Side-chain replacements in a minibinder against the KH-like domain of Der

The chemical problem at this site, on the KH-like domain of the GTPase Der from Nitrobacter winogradskyi, was how to cover exposed aromatic and aliphatic side chains on a beta sheet while also satisfying the amides, lysines and arginines around them. Burying nonpolar surface generally helps binding, but a polar group that loses its water needs a new partner.

Target sequence: RRVATALLNRWFQQAVAASPPPAVSGRRLKLNYATQTKARPPSFVVFCSRADAVPESYLRYLVNSLRETFDLAGTPIRITLREKA

Starting 78-residue minibinder: QSLFELILENISDPAVREYLRYLARRMKEAGASLEYINELGEVMQDAIEEAVSEEEEEEVILNFGDMMFIIIEEYKAQ

Co-folded model of the target and the binder:
């Protein structure tokens, strides 16, 4: 399944605003954009300032929220992080 | 070759990145909302998906996302 990019980013901005990622060692994390690269399996990329600072538990939060919002229960979902160039 | 294509092909060039930050500042000064910027991004990404082969699609979409991140980062910093 393919999710419209504007709907994905509306969800993404709301999900991050509702539960901002924790600061890691005083380091600010910016999670500013998301895109879907593949539909089968649904594969998403989250663009961030520091990929290594995003906790695994936060990725799990994003996967669970994404799955619930777009009715992807029982579907393998991949989220990868892309650090800004 | 369009200016847009040149930007994406050279997304790692510092001069290109500074131009994107300038555009972000101009859009905020003009009153564009973040929602509007993301809606514009959807239109542009949809056009890319229609114009490229499946094999090229992922690389182009990732470079487009790098561009969007830079724009949104600067937009929010103001």
């Amino acid at each position: 399944r393919r999710v419209a990019t504007a709907l994905l980013n509306r969800w993404f901005q709301q999900a991050v605003a509702a539960s901002p990622p924790p600061a890691v060692s005083g380091r600010r994390l910016k999670l500013n954009y998301a895109t879907q690269t593949k539909a089968r399996p649904p594969s998403f990329v989250v663009f961030c300032s520091r990929a290594d600072a995003v906790p695994e538990s936060y990725l799990r939060y994003l996967v669970n929220s994404l799955r619930e919002t777009f009715d992807l229960a029982g579907t393998p979902i991949r989220i990868t992080l892309r650090e800004k160039a | 070759q369009s200016l847009f294509e040149l930007i994406l092909e050279n997304i790692s060039d510092p001069a290109v990145r500074e131009y994107l930050r300038y555009l972000a500042r101009r859009m905020k000064e003009a009153g564009a909302s973040l929602e509007y910027i993301n809606e514009l991004g959807e239109v542009m990404q949809d056009a890319i998906e229609e114009a490229v082969s499946e094999e090229e699609e992922e690389e182009v979409i990732l470079n487009f996302g790098d561009m969007m991140f830079i724009i949104i980062e600067e937009y929010k910093a103001q």

All structures here were predicted and all binding outcomes were computed from them, so nothing was measured.

In the starting model, binder helix 3 lay against a target helix and reached the sheet, while helix 4 ran across the strands near target Tyr33 and Phe47. Each mutant was made from the parent, meaning the best design at that point, and its replacements were carried forward only if it improved on that design.

After p.Glu57Pro/p.Asp66Phe/p.Glu73Leu, the predicted affinity for the target was far lower. In the parent's helix 4, Asp66 had formed a salt bridge with target Arg82, and Glu73 had paired with target Lys30 and Lys84. The mutant could not be placed reliably on the target, so its contacts were unknown. Losing those charge pairs and putting a proline into a helix were both plausible causes.

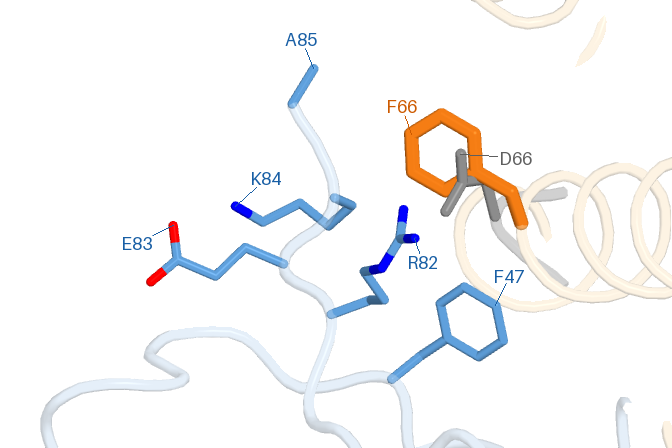
The p.Asp66Phe replacement, old side chain in gray and new in orange, with target Phe47, Arg82 and Lys84 in blue. In every panel, a dashed line is a polar contact in that particular model; some don't hold up in repeat predictions, and the text doesn't count them.

Once p.Asn38Phe/p.Asp66Ser was introduced, binding was expected to decrease relative to the parent. On binder helix 3, Phe38 kept the asparagine's contact with target Asn9 and added Gln13 and Tyr33. Binder Ser66, however, rested against target Ala85 and made no salt bridge to Arg82. That loss may have outweighed any benefit from the ring.

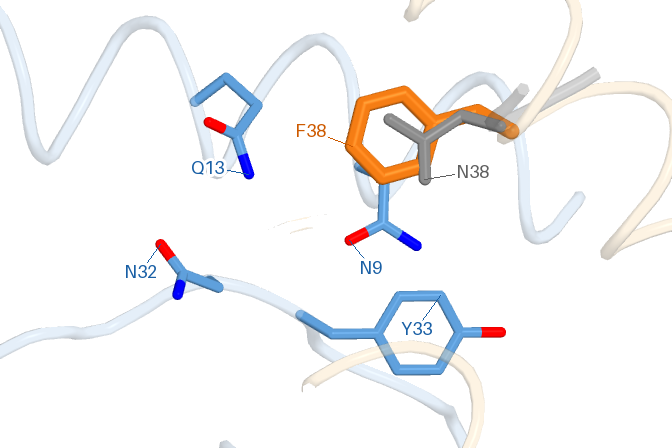
The p.Asn38Phe replacement with target Asn9, Gln13, Asn32 and Tyr33.

Engineered into the parent, p.Asn38Ile/p.Glu73Trp greatly loosened predicted binding. Binder Ile38 left target Asn9 and only grazed Gln13, while binder Trp73 lay against target Lys30 and Ser49 with no charge to offer the lysines. The salt bridge from binder Glu35 to target Arg10 also disappeared, so both helices seemed to have lost polar anchors.

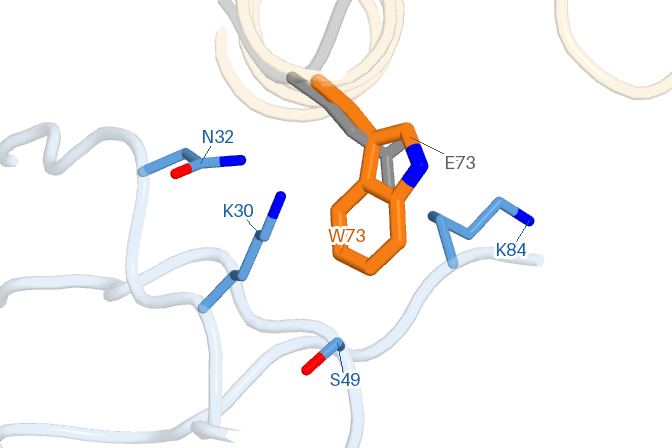
The p.Glu73Trp replacement with target Lys30, Ser49 and Lys84.

Next to the parent, p.Asn38Phe/p.Glu73Asp was predicted to bind better, and it became the new parent. Binder Phe38 spread over Ala6, Asn9 and Gln13 of the target helix. The shorter binder Asp73 gave up target Lys84 but kept the salt bridge to Lys30. Broader packing with the acids retained was a reasonable explanation, although neither replacement was tested alone.

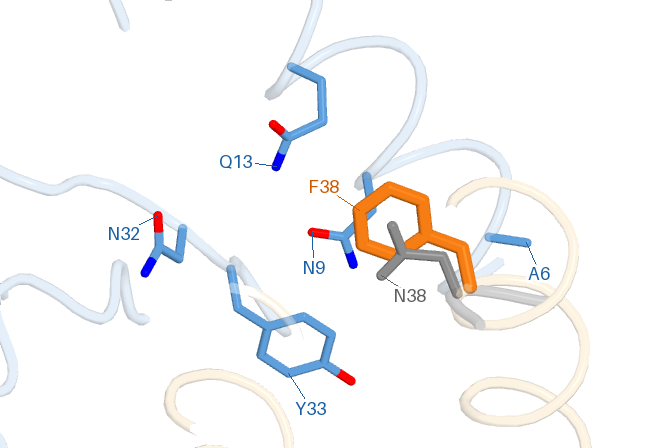
The p.Asn38Phe replacement with target Ala6, Asn9, Gln13 and Tyr33.

After p.Lys76Arg, the computed affinity was about the same, and the parent was kept. From binder helix 4, arginine hydrogen-bonded to target Gln13 and Asn32 just as lysine had. Either long, flexible donor apparently suited these amides.

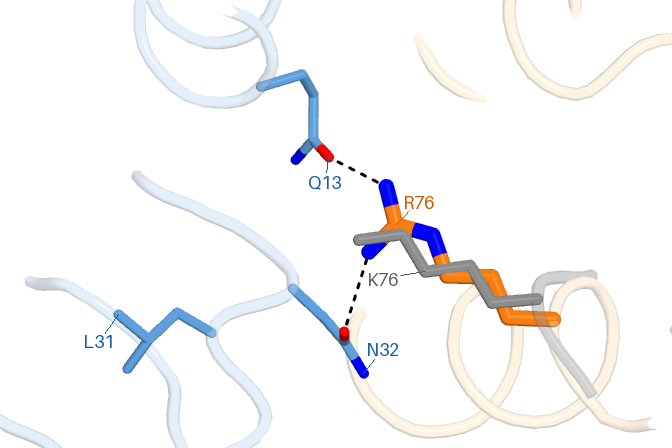
The p.Lys76Arg replacement with target Gln13, Leu31 and Asn32.

With p.Phe38Trp/p.Lys76Arg in place, binding was expected to fall below the parent's. Since the arginine alone had been neutral, the tryptophan was the likely cause. It touched target Asn9, Gln13 and Tyr33 but no longer Ala6, and binder Glu42 lost its hydrogen bond to that alanine's backbone. The larger ring seemed to fit less well against the target helix.

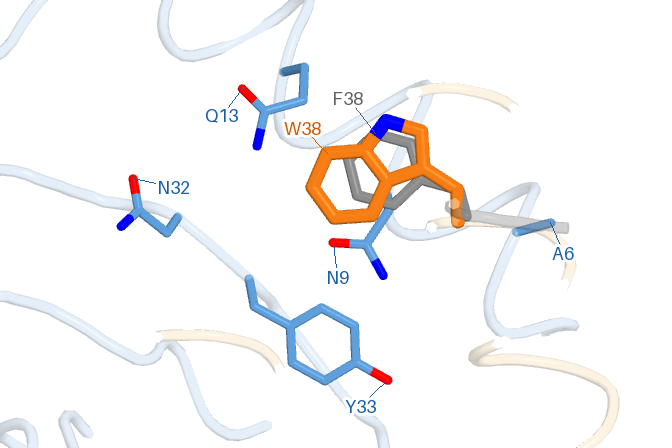
The p.Phe38Trp replacement with target Ala6, Asn9, Gln13 and Tyr33.

Built into the parent, p.Asp66Glu/p.Asp73Glu sharply weakened modelled binding, although each acid grew by just one methylene. Binder Glu73 regained target Lys84, but binder Glu66 abandoned target Arg82 for a hydrogen bond to the Ala85 backbone. This suggested that charge alone was not enough at binder position 66, and that pairing with the arginine depended on the length of aspartate.

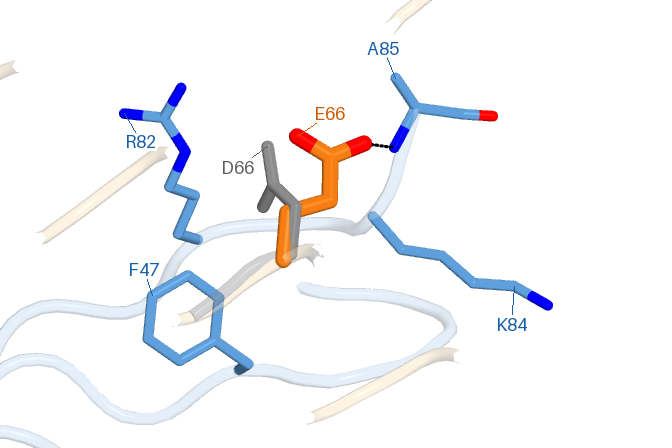
The p.Asp66Glu replacement with target Phe47, Arg82, Lys84 and Ala85.

Compared with the parent, p.Glu9Asp/p.Arg17Gln/p.Lys76Arg was predicted to bind about equally well, and it was not carried forward. Binder position 9, in helix 1, had no lasting target contact with either acid, and binder Arg76 kept the lysine's partners. In binder helix 2, Gln17 only brushed target Ala85, whose backbone the old arginine had hydrogen-bonded. That bond therefore appeared dispensable.

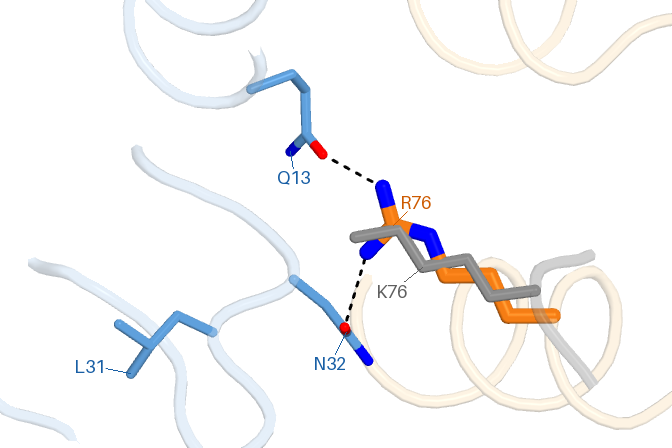
The p.Lys76Arg replacement beside target Gln13, Leu31 and Asn32.

After p.Phe64Tyr/p.Ile72Leu, the predicted affinity was lower. In binder helix 4, position 64 still only skimmed target Tyr33, and Leu72 sat against target Asn32 and Tyr33 as isoleucine had. Some contacts changed elsewhere, including a loss of packing between binder Asp66 and target Arg82, but those at the replaced positions did not explain the result.

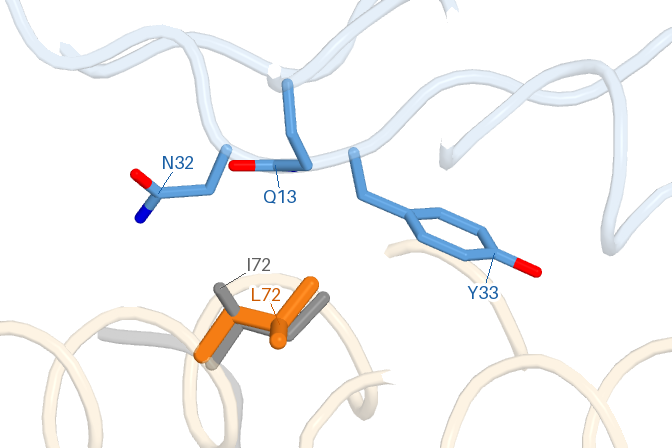
The p.Ile72Leu replacement with target Gln13, Asn32 and Tyr33.

Once p.Glu35Asn/p.Phe64Trp/p.Met68Trp was made, binding was expected to drop far below the parent's. Binder Asn35 still touched target Arg10 but could not form the salt bridge, and binder Glu49 lost its pairing with target Arg2. Neither tryptophan found a new partner: binder Trp64 remained at the edge of target Tyr33, and Trp68 lay against it as methionine had. Added bulk, lost charge pairs or both could have been responsible.

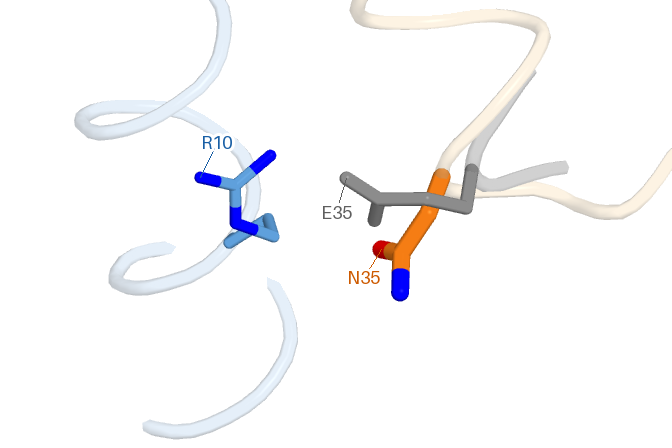
The p.Glu35Asn replacement with target Arg10.

Engineered into the parent, p.Gly41Ala tightened predicted binding, and this mutant became the parent. The glycine in binder helix 3 had made no stable contact, whereas the alanine's methyl group reached target Tyr33. Binder Gln45 also gained a hydrogen bond to the backbone of target Gln36. Here the credit belonged to a single replacement, which probably filled a small gap and may also have steadied the helix, since alanine favors helices much more than glycine does.

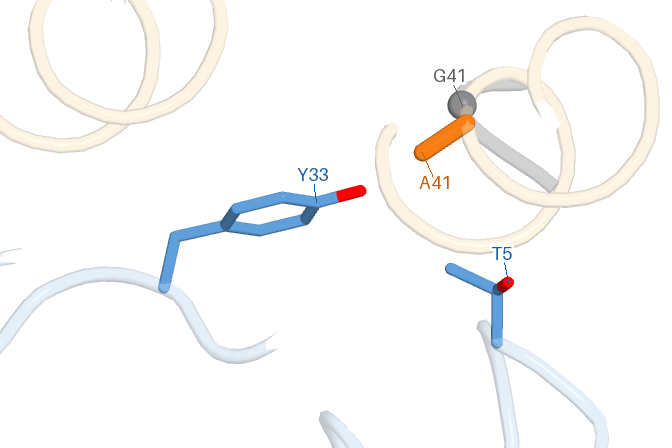
The p.Gly41Ala replacement with target Thr5 and Tyr33.

Next to the parent, p.Phe38Tyr bound about equally well in the prediction, so phenylalanine stayed. Both rings covered target Ala6, Asn9 and Gln13, which suggested that the ring did the work and the hydroxyl added little.

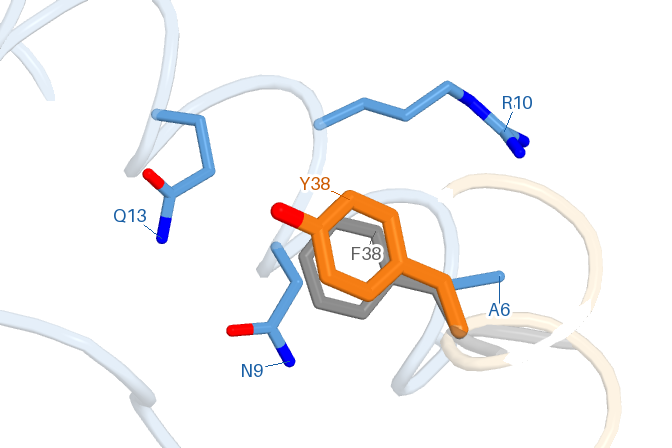
The p.Phe38Tyr replacement with target Ala6, Asn9, Arg10 and Gln13.

After p.Ala41Ser/p.Ile72Thr/p.Asp73Trp, the computed affinity was lower. Binder Ser41 still met target Tyr33, but binder Thr72, smaller and more polar than isoleucine, hardly reached target Asn32 and Tyr33. Binder Trp73 touched target Lys30 and Ser49 without replacing the salt bridge. Thinner packing and the missing charge could each have contributed.

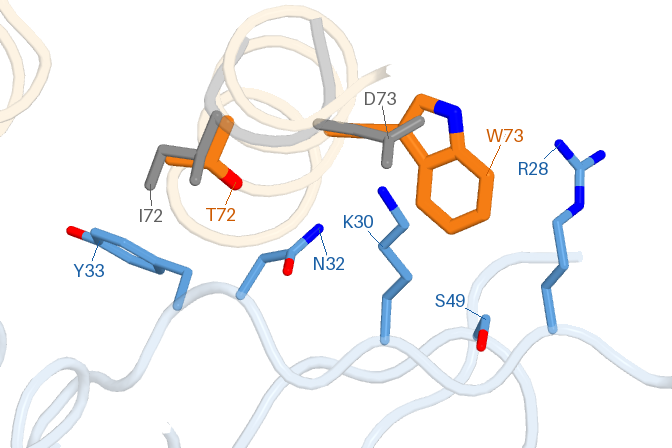
The p.Ile72Thr/p.Asp73Trp replacements with target Lys30, Asn32, Tyr33 and Ser49.

With p.Ser12Gly/p.Phe38Lys/p.Gly65Met, binding was expected to decrease greatly relative to the parent. Binder loop position 12 had no consistent contact before or after, and binder Lys38 kept none of the ring's packing. Binder Gly65 in helix 4 had scarcely touched target Tyr33 and Phe47, whereas methionine pressed against both and against target Thr35. The binder also shifted on the target, so these new contacts may have reflected crowding.

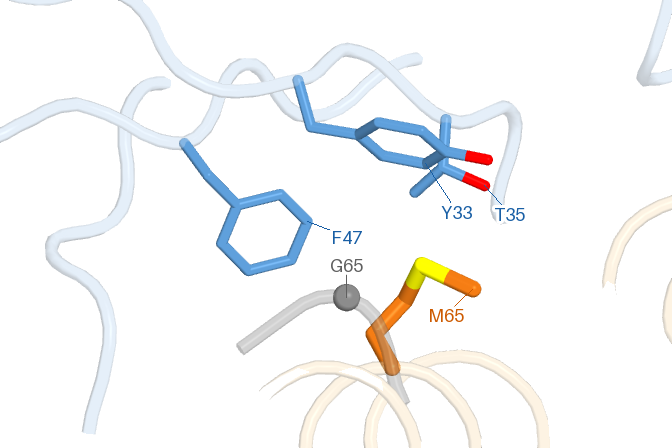
The p.Gly65Met replacement with target Tyr33, Thr35 and Phe47.

Introduced into the parent, p.Phe38Asn/p.Ile72Phe/p.Asp73Tyr loosened modelled binding. Binder Asn38 touched target Ala6 and hydrogen-bonded to its backbone, but no longer covered Asn9 and Gln13. Binder Phe72 kept target Tyr33 and lost Asn32, while binder Tyr73 offered target Lys30 a hydrogen bond in place of a salt bridge. The new bonds apparently did not repay the lost packing and charge.

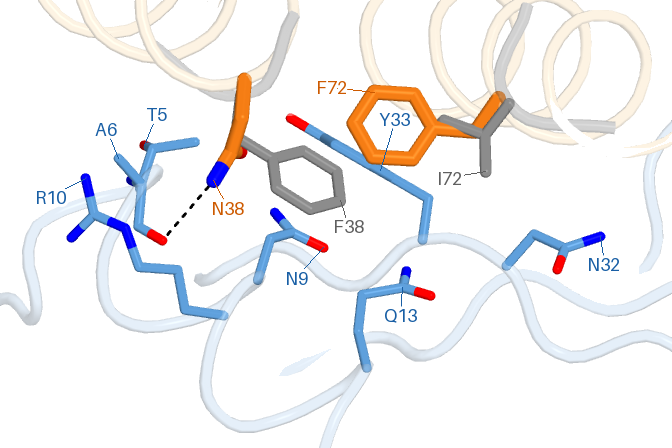
The p.Phe38Asn/p.Ile72Phe replacements with target Ala6, Asn9, Gln13, Asn32 and Tyr33.

Compared with the parent, p.Val52Ala/p.Phe64Leu/p.Phe69Tyr was predicted to bind slightly better, and all three replacements were carried forward. Binder loop position 52 still had no regular target contact, and Leu64 only skimmed target Tyr33, as phenylalanine had. In binder helix 4, Tyr69 stayed against target Asn32, Phe47, Cys48 and Lys84, but lost Lys30, Ser49 and a backbone hydrogen bond to Asn32. Meanwhile binder Phe38 reached target Arg10, and binder Asp73 hydrogen-bonded to target Asn32. The small gain could not be assigned to any one replacement.

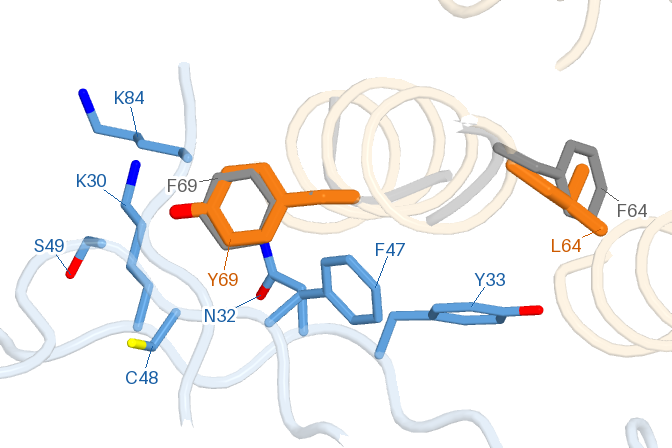
The p.Phe64Leu/p.Phe69Tyr replacements with target Asn32, Tyr33, Phe47, Cys48 and Lys84.

After p.Phe38Ser/p.Lys76Asn, the predicted affinity was far lower. Binder Ser38 only grazed target Ala6, where the ring had spanned Ala6, Asn9, Arg10 and Gln13. Binder Asn76 lost the hydrogen bonds to target Gln13 and Asn32, and binder Ala41 came away from target Tyr33. Both new side chains were probably too short to reach the old partners.

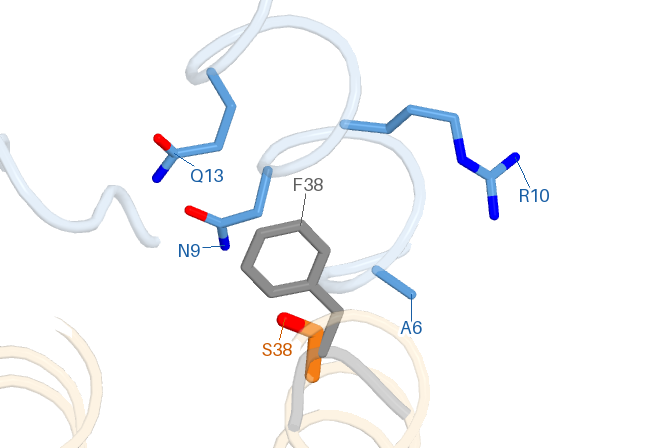
The p.Phe38Ser replacement with target Ala6, Asn9, Arg10 and Gln13.

Once p.Glu35Leu/p.Lys76Arg was introduced, binding was expected to stay about level, and the parent was kept. Binder Arg76 again preserved the lysine's hydrogen bonds, and binder Leu35 lay against target Arg10 without a salt bridge. Either that charge pair was worth little, or nonpolar contact made up for it.

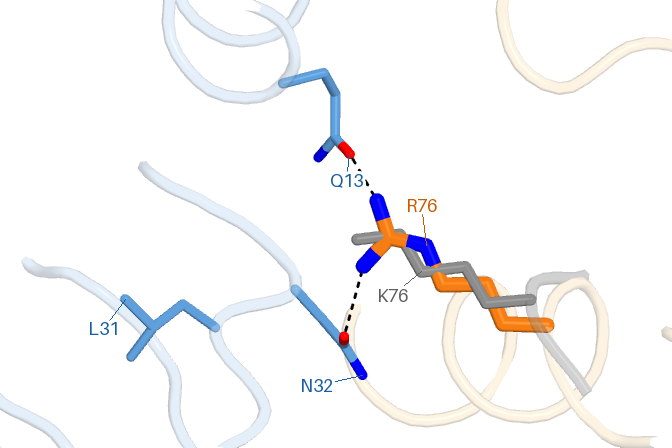
The p.Lys76Arg replacement near target Gln13, Leu31 and Asn32.

The best design overall carried p.Asn38Phe/p.Gly41Ala/p.Val52Ala/p.Phe64Leu/p.Phe69Tyr/p.Glu73Asp. It was predicted to bind far better than the starting design, and its interface was modelled with confidence.

Final sequence: QSLFELILENISDPAVREYLRYLARRMKEAGASLEYIFELAEVMQDAIEEAASEEEEEEVILNLGDMMYIIIDEYKAQ

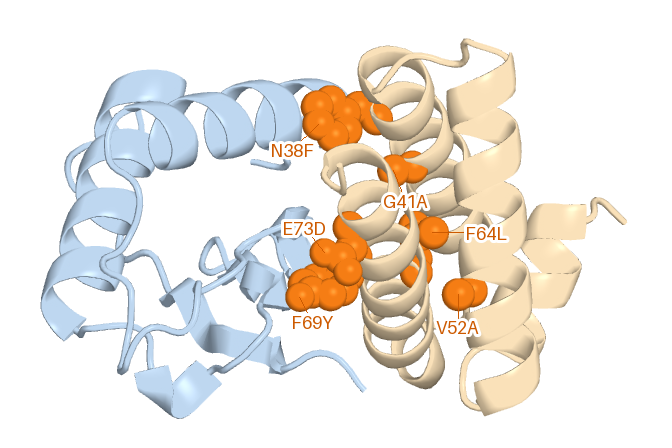
The whole final complex, with the target in pale blue, the binder in pale orange and the side chains that differ from the start as orange spheres.

On binder helix 3, the predictions favored phenylalanine or tyrosine at position 38 to cover the target helix, and alanine at 41 to meet target Tyr33. Binder Glu42 and Gln45 supplied hydrogen bonds to the target backbone but were never varied, while position 35 accepted glutamate or leucine.

On binder helix 4, they favored Asp66 facing target Arg82, an acid at 73 (aspartate in the best design) facing target Lys30, and lysine or arginine at 76 for target Gln13 and Asn32. Between these polar anchors, the better designs covered the sheet with binder Met68, tyrosine or phenylalanine at 69, and Ile72, and they kept glycine at 65.

The predictions disfavored mutants that removed the binder's acids at 66 or 73, lengthened the one at 66, added bulk at 65 or 68, or put tryptophan or a nonaromatic residue at 38. Most of those replacements came in combinations, so each individual warning was less certain than the overall preference for closely fitted packing, bordered by acids within reach of the target's basic side chains.